Side chains at the interface: a minibinder against UPF0213 protein BN1044_00962

We start with an 82-residue helical minibinder, modelled against the bacterial UPF0213 protein BN1044_00962.

Here is the target: MTTEPHETHWHLYLIRTASGALYTGVTTDVERRYQQHQRGTGAKALRGKGPLQLAFSCIVGERGQALRLEYRIKQLNKAQKEKLVTENPEMLEEWFEKV

And here is the starting binder: QSEEEKEEEEEYSPLSVYEVRSLLNEFEKYIKFSKIEKKFFKKAKKMVLKKAKKDKNMTFEDVKDEFYELMAKYKAEEEAQQ

Structure prediction before any mutation:
């Protein structure tokens, strides 16, 4: 087996902290990464910030596209990130084309 | 634990300085920075590499978080000068 599913599919996600803040990340396995964050073994920025909630996730494709979208989302202000969560788009790049 | 399983954990393990440089080069390749963002990128890359040489515990997410904060800082500084 030479091609692994995780090589072809990156996801972008937002995690809401107990204070209401939104953390943006990318991963090949959202559920695994979310549980790692919940257990305190994930990103340093999220440790001690629980309870956590997975507020948004979306398949985005290849690693490079995920890095690009993560960068652009991290530049959004809080209100724009909340709009993204509320609208819950199926295709994130299309959401950006409308904005 | 096989070597393949350890490789999948690399996203969450500290990066070498070489791996940090490689990740920053991926940003330049894939993010398609604007002309002004390329100016910020040069400064941010230098600072992140400097930190990585001093702090051997930066993971994939730590490098990205530091880089993104520097980009936002430089953008804000540029706007304040105008």

The binder's first helix lies against the target's W10, R32 and R33. Its second and fourth helices meet the target helix that carries R63, L67, E70 and Y71. The binder's I31, F33, E37, F67, Y68 and M71 gather around target Y71, while its D62, K64 and D65 form salt bridges with target K44, E70 and K74, respectively.

Every structure and binding outcome here is a computational estimate, and none has been measured. Each trial makes its swaps in the best binder so far, which we call the reference.

We begin with E4A, and what we get is no predicted shift in binding. This first-helix glutamate has no stable partner, and alanine only grazes target T28 and R32, so there seems little to lose or gain. We keep the starting design.

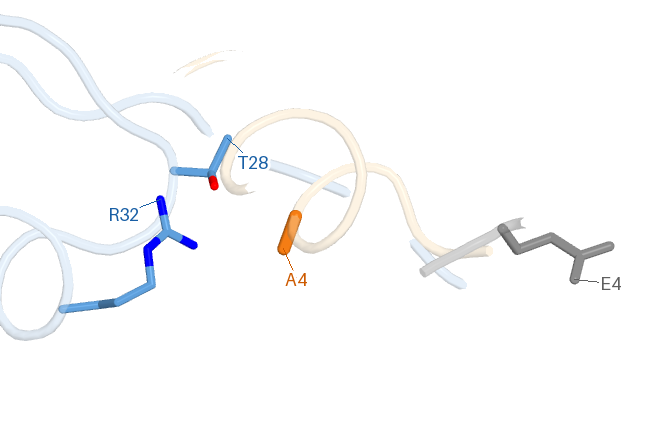
E4A near target T28 and R32, with the old binder overlaid on the new pose, the old side chain gray, the new one orange and target residues blue. Here and below, any dashes link polar atoms that lie close in one sampled model; the text counts only contacts that most of the models share.

The E11Q/F33W variant looks, in the model, like a worse binder than the reference. Glutamine still rests on target W10, and the loop tryptophan on target Y71, but the binder's F60 and F67 lose their packing on those same rings. The lost charge or the added bulk could be responsible, and we leave both swaps behind.

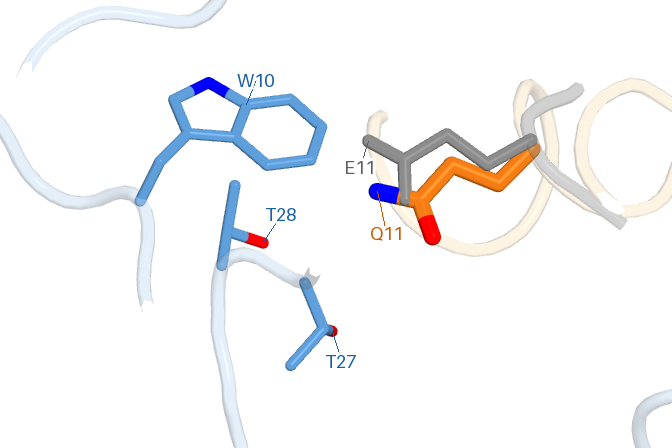
E11Q with target W10, T27 and T28.

One would expect the next variant, E26N, to bind more tightly than the reference. The second-helix glutamate packs on target R63 and L67 and forms a salt bridge with R63, whereas the shorter, neutral asparagine holds no steady contact. The pose shifts, and binder E8 gains hydrogen bonds to target T27 and T28. Giving up a salt bridge may let the whole binder settle better. E26N becomes the reference.

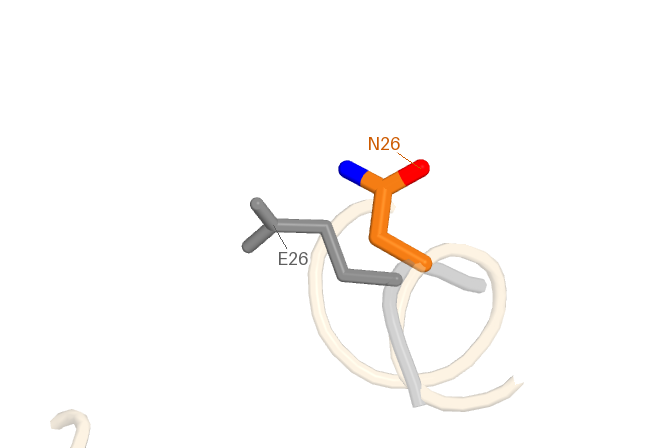
E26N with the old binder overlaid on the new pose and no target residue close enough to draw.

Introduce E4P/E37R and predicted binding declines. Proline trades packing on target H9 for T28. In the third helix, arginine loses the glutamate's hydrogen bond and packing with target Y71, and binder F33 leaves that ring too. That loss is a plausible cause, though proline may also disturb the first helix.

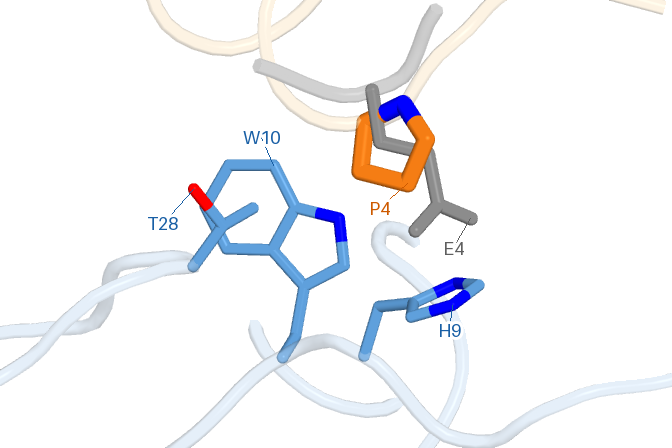
E4P with target H9, W10 and T28.

The M71H variant is modelled as a far worse binder than the reference. Histidine still packs on target Y71, but the backbone of neighbouring binder A72 loses its hydrogen bond to target Q75. A flexible, nonpolar methionine probably fits against the tyrosine better than a rigid, polar ring does, so we keep it.

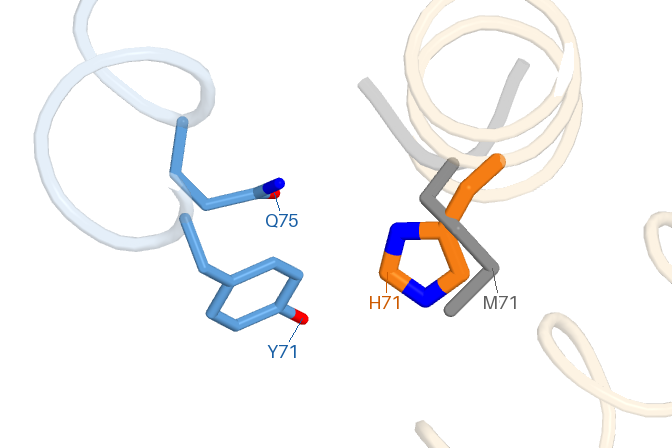
M71H with target Y71 and Q75.

With E9V, we would expect binding about as tight as the reference's. The first-helix glutamate only brushes target R32, and valine has no lasting contact. The position appears peripheral, and the reference stands.

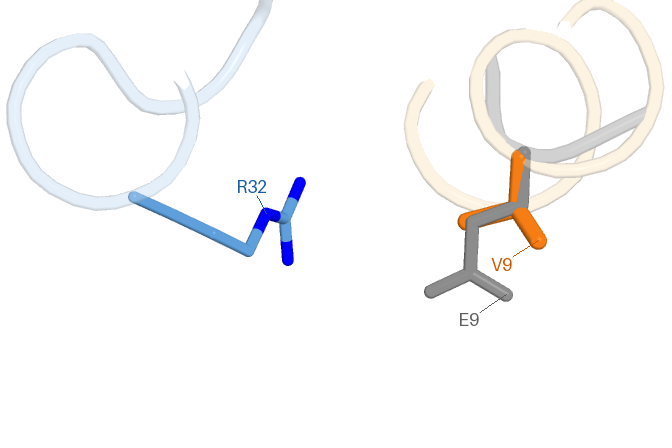
E9V with target R32.

Put in Y68E and the prediction shows no real shift in binding. The fourth-helix tyrosine packs on target E70, Y71 and K74. Glutamate keeps the packing on Y71 and K74 and adds a salt bridge to K74, but brings its negative charge close to E70. Attraction and repulsion may cancel, and tyrosine stays.

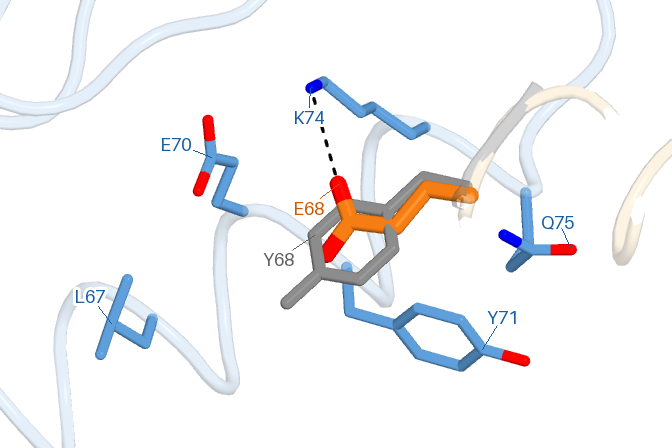
Y68E with target L67, E70, Y71, K74 and Q75.

The E11I variant comes out of the calculation as a worse binder. In the current reference, this glutamate forms a salt bridge with target R63, and isoleucine exchanges that for packing on target W10. Glutamine also removed the charge in a weaker design, so an acid seems to suit this position.

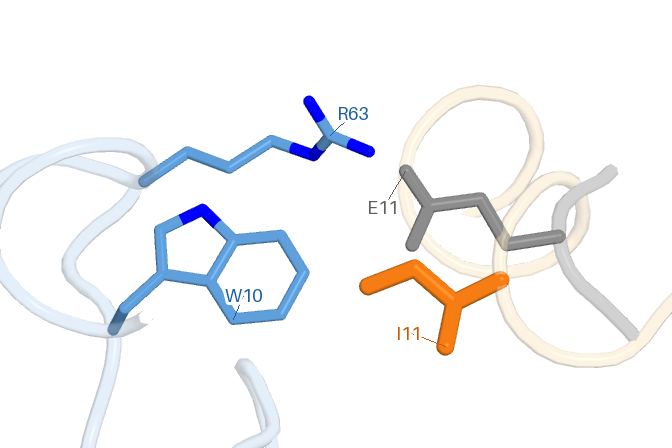
E11I with target W10 and R63.

We would expect E37F/F60Q to bind more weakly than the reference. Phenylalanine at 37 packs on target Y71 but cannot hydrogen-bond to its hydroxyl. In the fourth helix, glutamine gives up F60's packing on target L67 and merely skims target R63. Either loss could matter, and this trial cannot separate them.

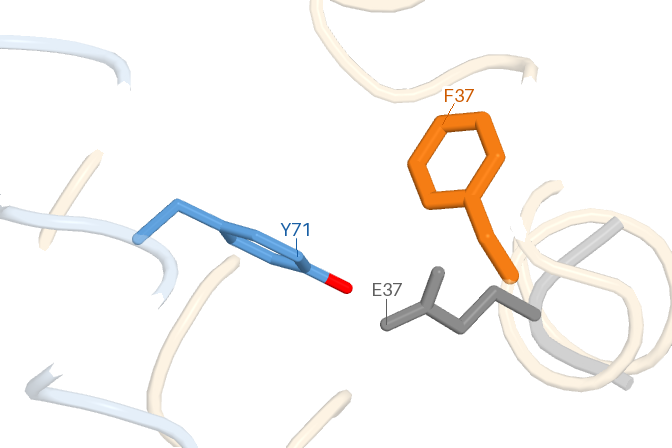
E37F with target Y71.

Bring in Y12F/E37M and we get a decline in predicted binding. Without its hydroxyl, binder residue 12 loses a hydrogen bond to target R33, though it packs on R32, R33 and Q36. Methionine at 37 hardly reaches target Y71, and binder E8 lets go of target T27 and T28. The new nonpolar contacts apparently fail to make up for the polar ones.

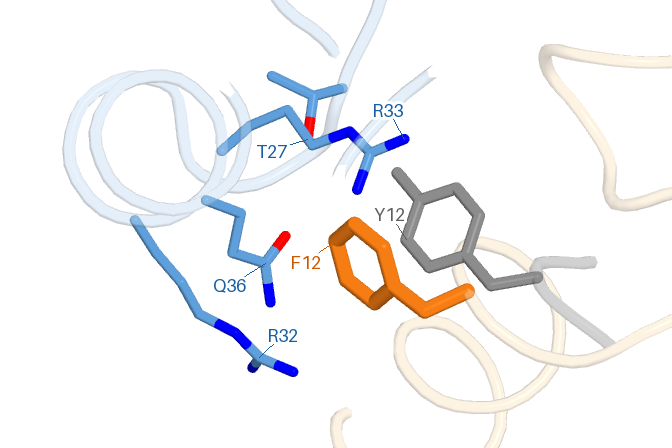
Y12F with target T27, R32, R33 and Q36.

The Y30A/E37I variant looks like a worse binder in the prediction. Alanine loses the second-helix tyrosine's packing on target L67 and only grazes target G64 and R68, while isoleucine makes scant contact with target Y71. Every replacement of E37 so far removes its hydrogen bond and accompanies a decline. That is suggestive, but each comes with a second swap. The reference is still E26N.

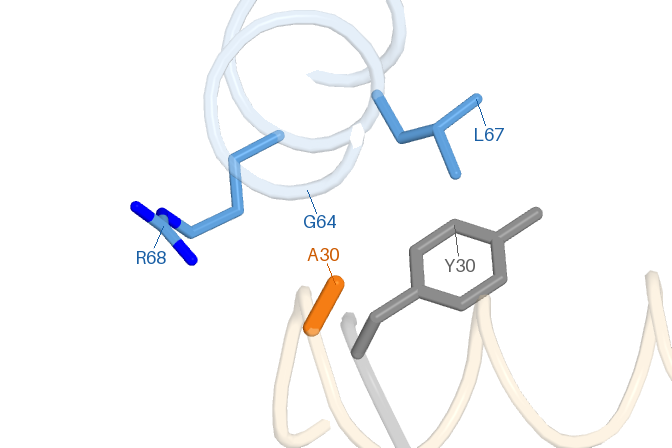
Y30A with target G64, L67 and R68.

One would expect D55Q to bind just as tightly as the reference. This loop aspartate gives up its salt bridge with target K44, but binder D62 forms one in its place. The nearby acid probably covers the loss, and we do not carry the swap forward.

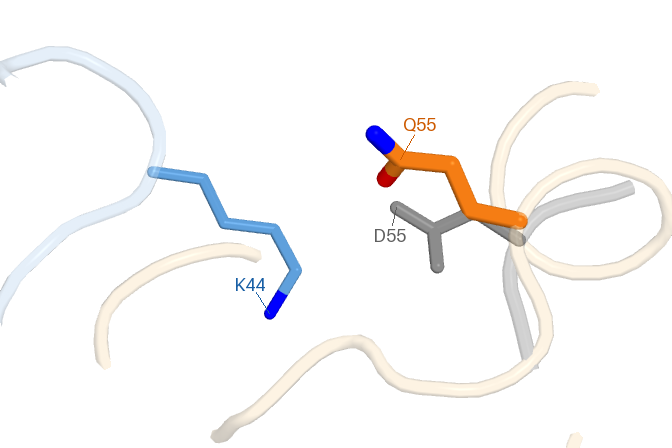
D55Q with target K44.

Make the swap K64I and predicted binding falls sharply. The fourth-helix lysine does two jobs: its carbon chain packs on target L67 and E70, and its charged tip pairs with E70. Isoleucine keeps only the L67 contact, and binder E8 comes away from target T27 and T28. Target E70 likely needs a positive partner, especially with the binder's acidic D65 so close.

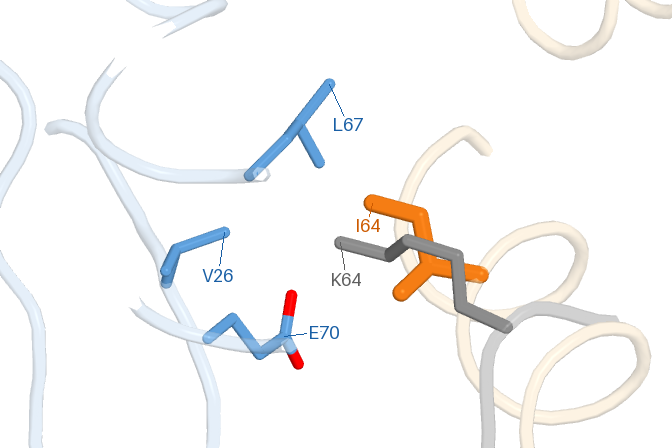
K64I with target V26, L67 and E70.

The E8A/Y30V variant looks, by computation, like a better binder than the reference. Alanine abandons E8's whole network with target W10, T27, T28 and R32. Valine drops the tyrosine's packing on target L67, and its backbone hydrogen-bonds to target R68. The pose shifts: binder E7 now occupies the site E8 held, E3 hydrogen-bonds to target W10, and E4 to target T8.

Smaller side chains may allow this new seating of the first helix, though neither swap can take the credit alone. Both join E26N in the new reference.

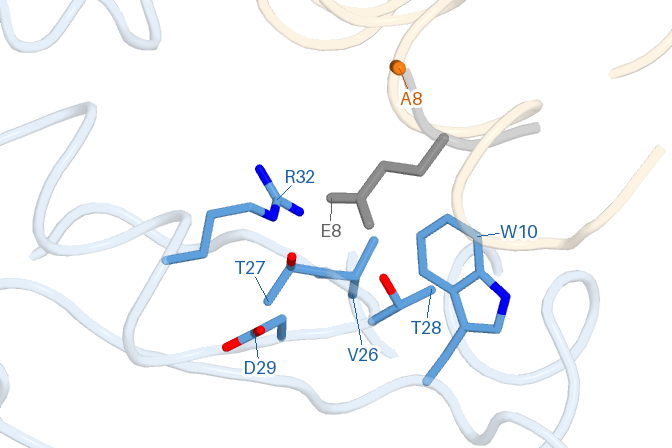
E8A with target W10, V26, T27, T28, D29 and R32.

With the reversal N26E, we would expect weaker binding than the reference. Glutamate recovers its salt bridge with target R63 and its packing on R63 and L67, but binder E3 and E4 lose their hydrogen bonds to target W10 and T8. As before, this local grip seems to come at the first helix's expense. Asparagine stays.

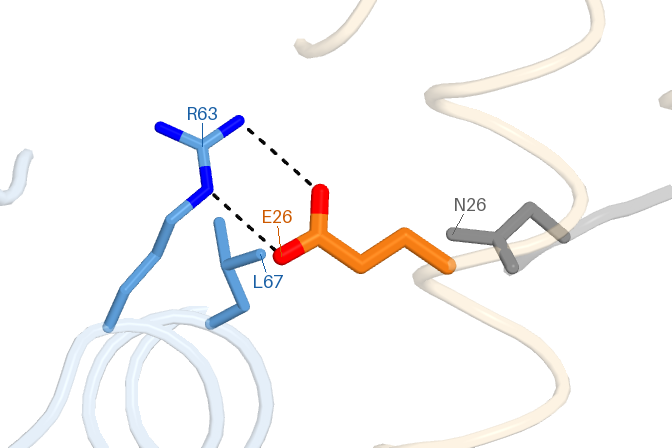
N26E with target R63 and L67.

Introduce E3K and the model gives a decline in binding. The glutamate packs on target T8 and hydrogen-bonds to target W10, whereas lysine finds no regular partner. The pose shifts, and binder E4 loses its hydrogen bond to target T8. Lysine cannot accept a hydrogen bond from the tryptophan ring, which may explain why this end of the helix loosens.

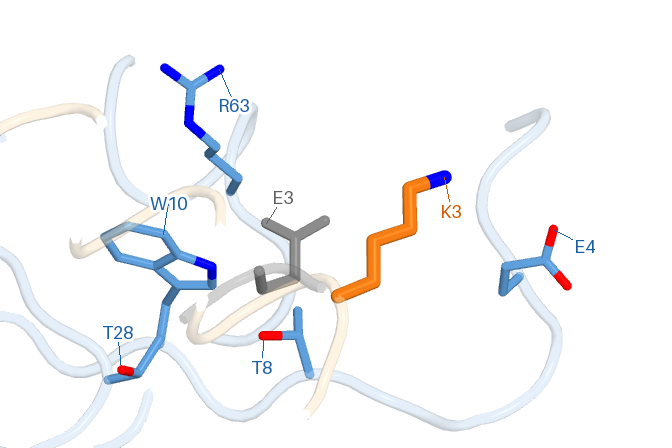
E3K with the target's E4, T8, W10, T28 and R63.

The N26E/D65N variant is predicted to be a far worse binder than the reference. Glutamate 26 again engages target R63 and L67. In the fourth helix, asparagine keeps a hydrogen bond to target Y23 and removes a repulsion with target E70, but reduces the salt bridge with target K74 to a hydrogen bond. Binder Y68 and A72 also lose hydrogen bonds, to target L67 and Q75. Since N26E alone costs less, D65N probably adds harm of its own, and we keep neither.

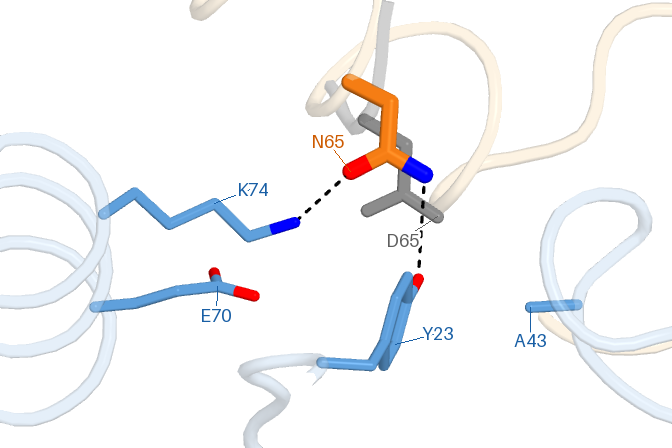
D65N with target Y23, A43, E70 and K74.

The best design overall is E8A/E26N/Y30V, which has a confidently modelled interface and is predicted to bind far better than the start.

Here is its sequence: QSEEEKEAEEEYSPLSVYEVRSLLNNFEKVIKFSKIEKKFFKKAKKMVLKKAKKDKNMTFEDVKDEFYELMAKYKAEEEAQQ

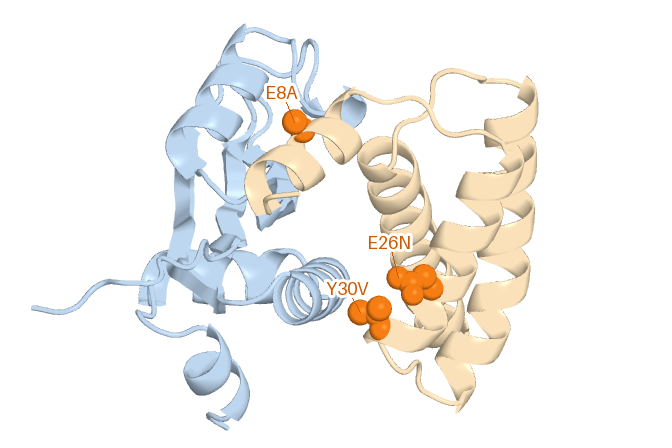
The final complex, with the target pale blue, the binder pale orange and side chains that differ from the start as orange spheres.

So what does this target want? Along the binder's fourth helix, the predictions favor a flexible, nonpolar methionine at 71 against target Y71, lysine at 64 for target E70, and probably an acid at 65 for target K74. Binder I31 and F33 also pack on target Y71, and glutamate looks preferable at 37, although it is never tested alone.

Along the first helix, they favor acids: E3 for target W10, E7 for target T27, T28 and R32, and E11 for the nearby arginines. They also favor asparagine over glutamate at 26, and alanine at 8 together with valine at 30, apparently because these let the binder reseat. Positions 4, 9, 55 and 68 each tolerate a swap in the earlier poses.

The predictions warn against histidine at 71, a positive charge at 3, and trading the charge at 11 or 64 for a nonpolar side chain. They also warn against restoring the salt bridge at 26, which looks attractive locally but seems to hold the whole binder in a poorer pose.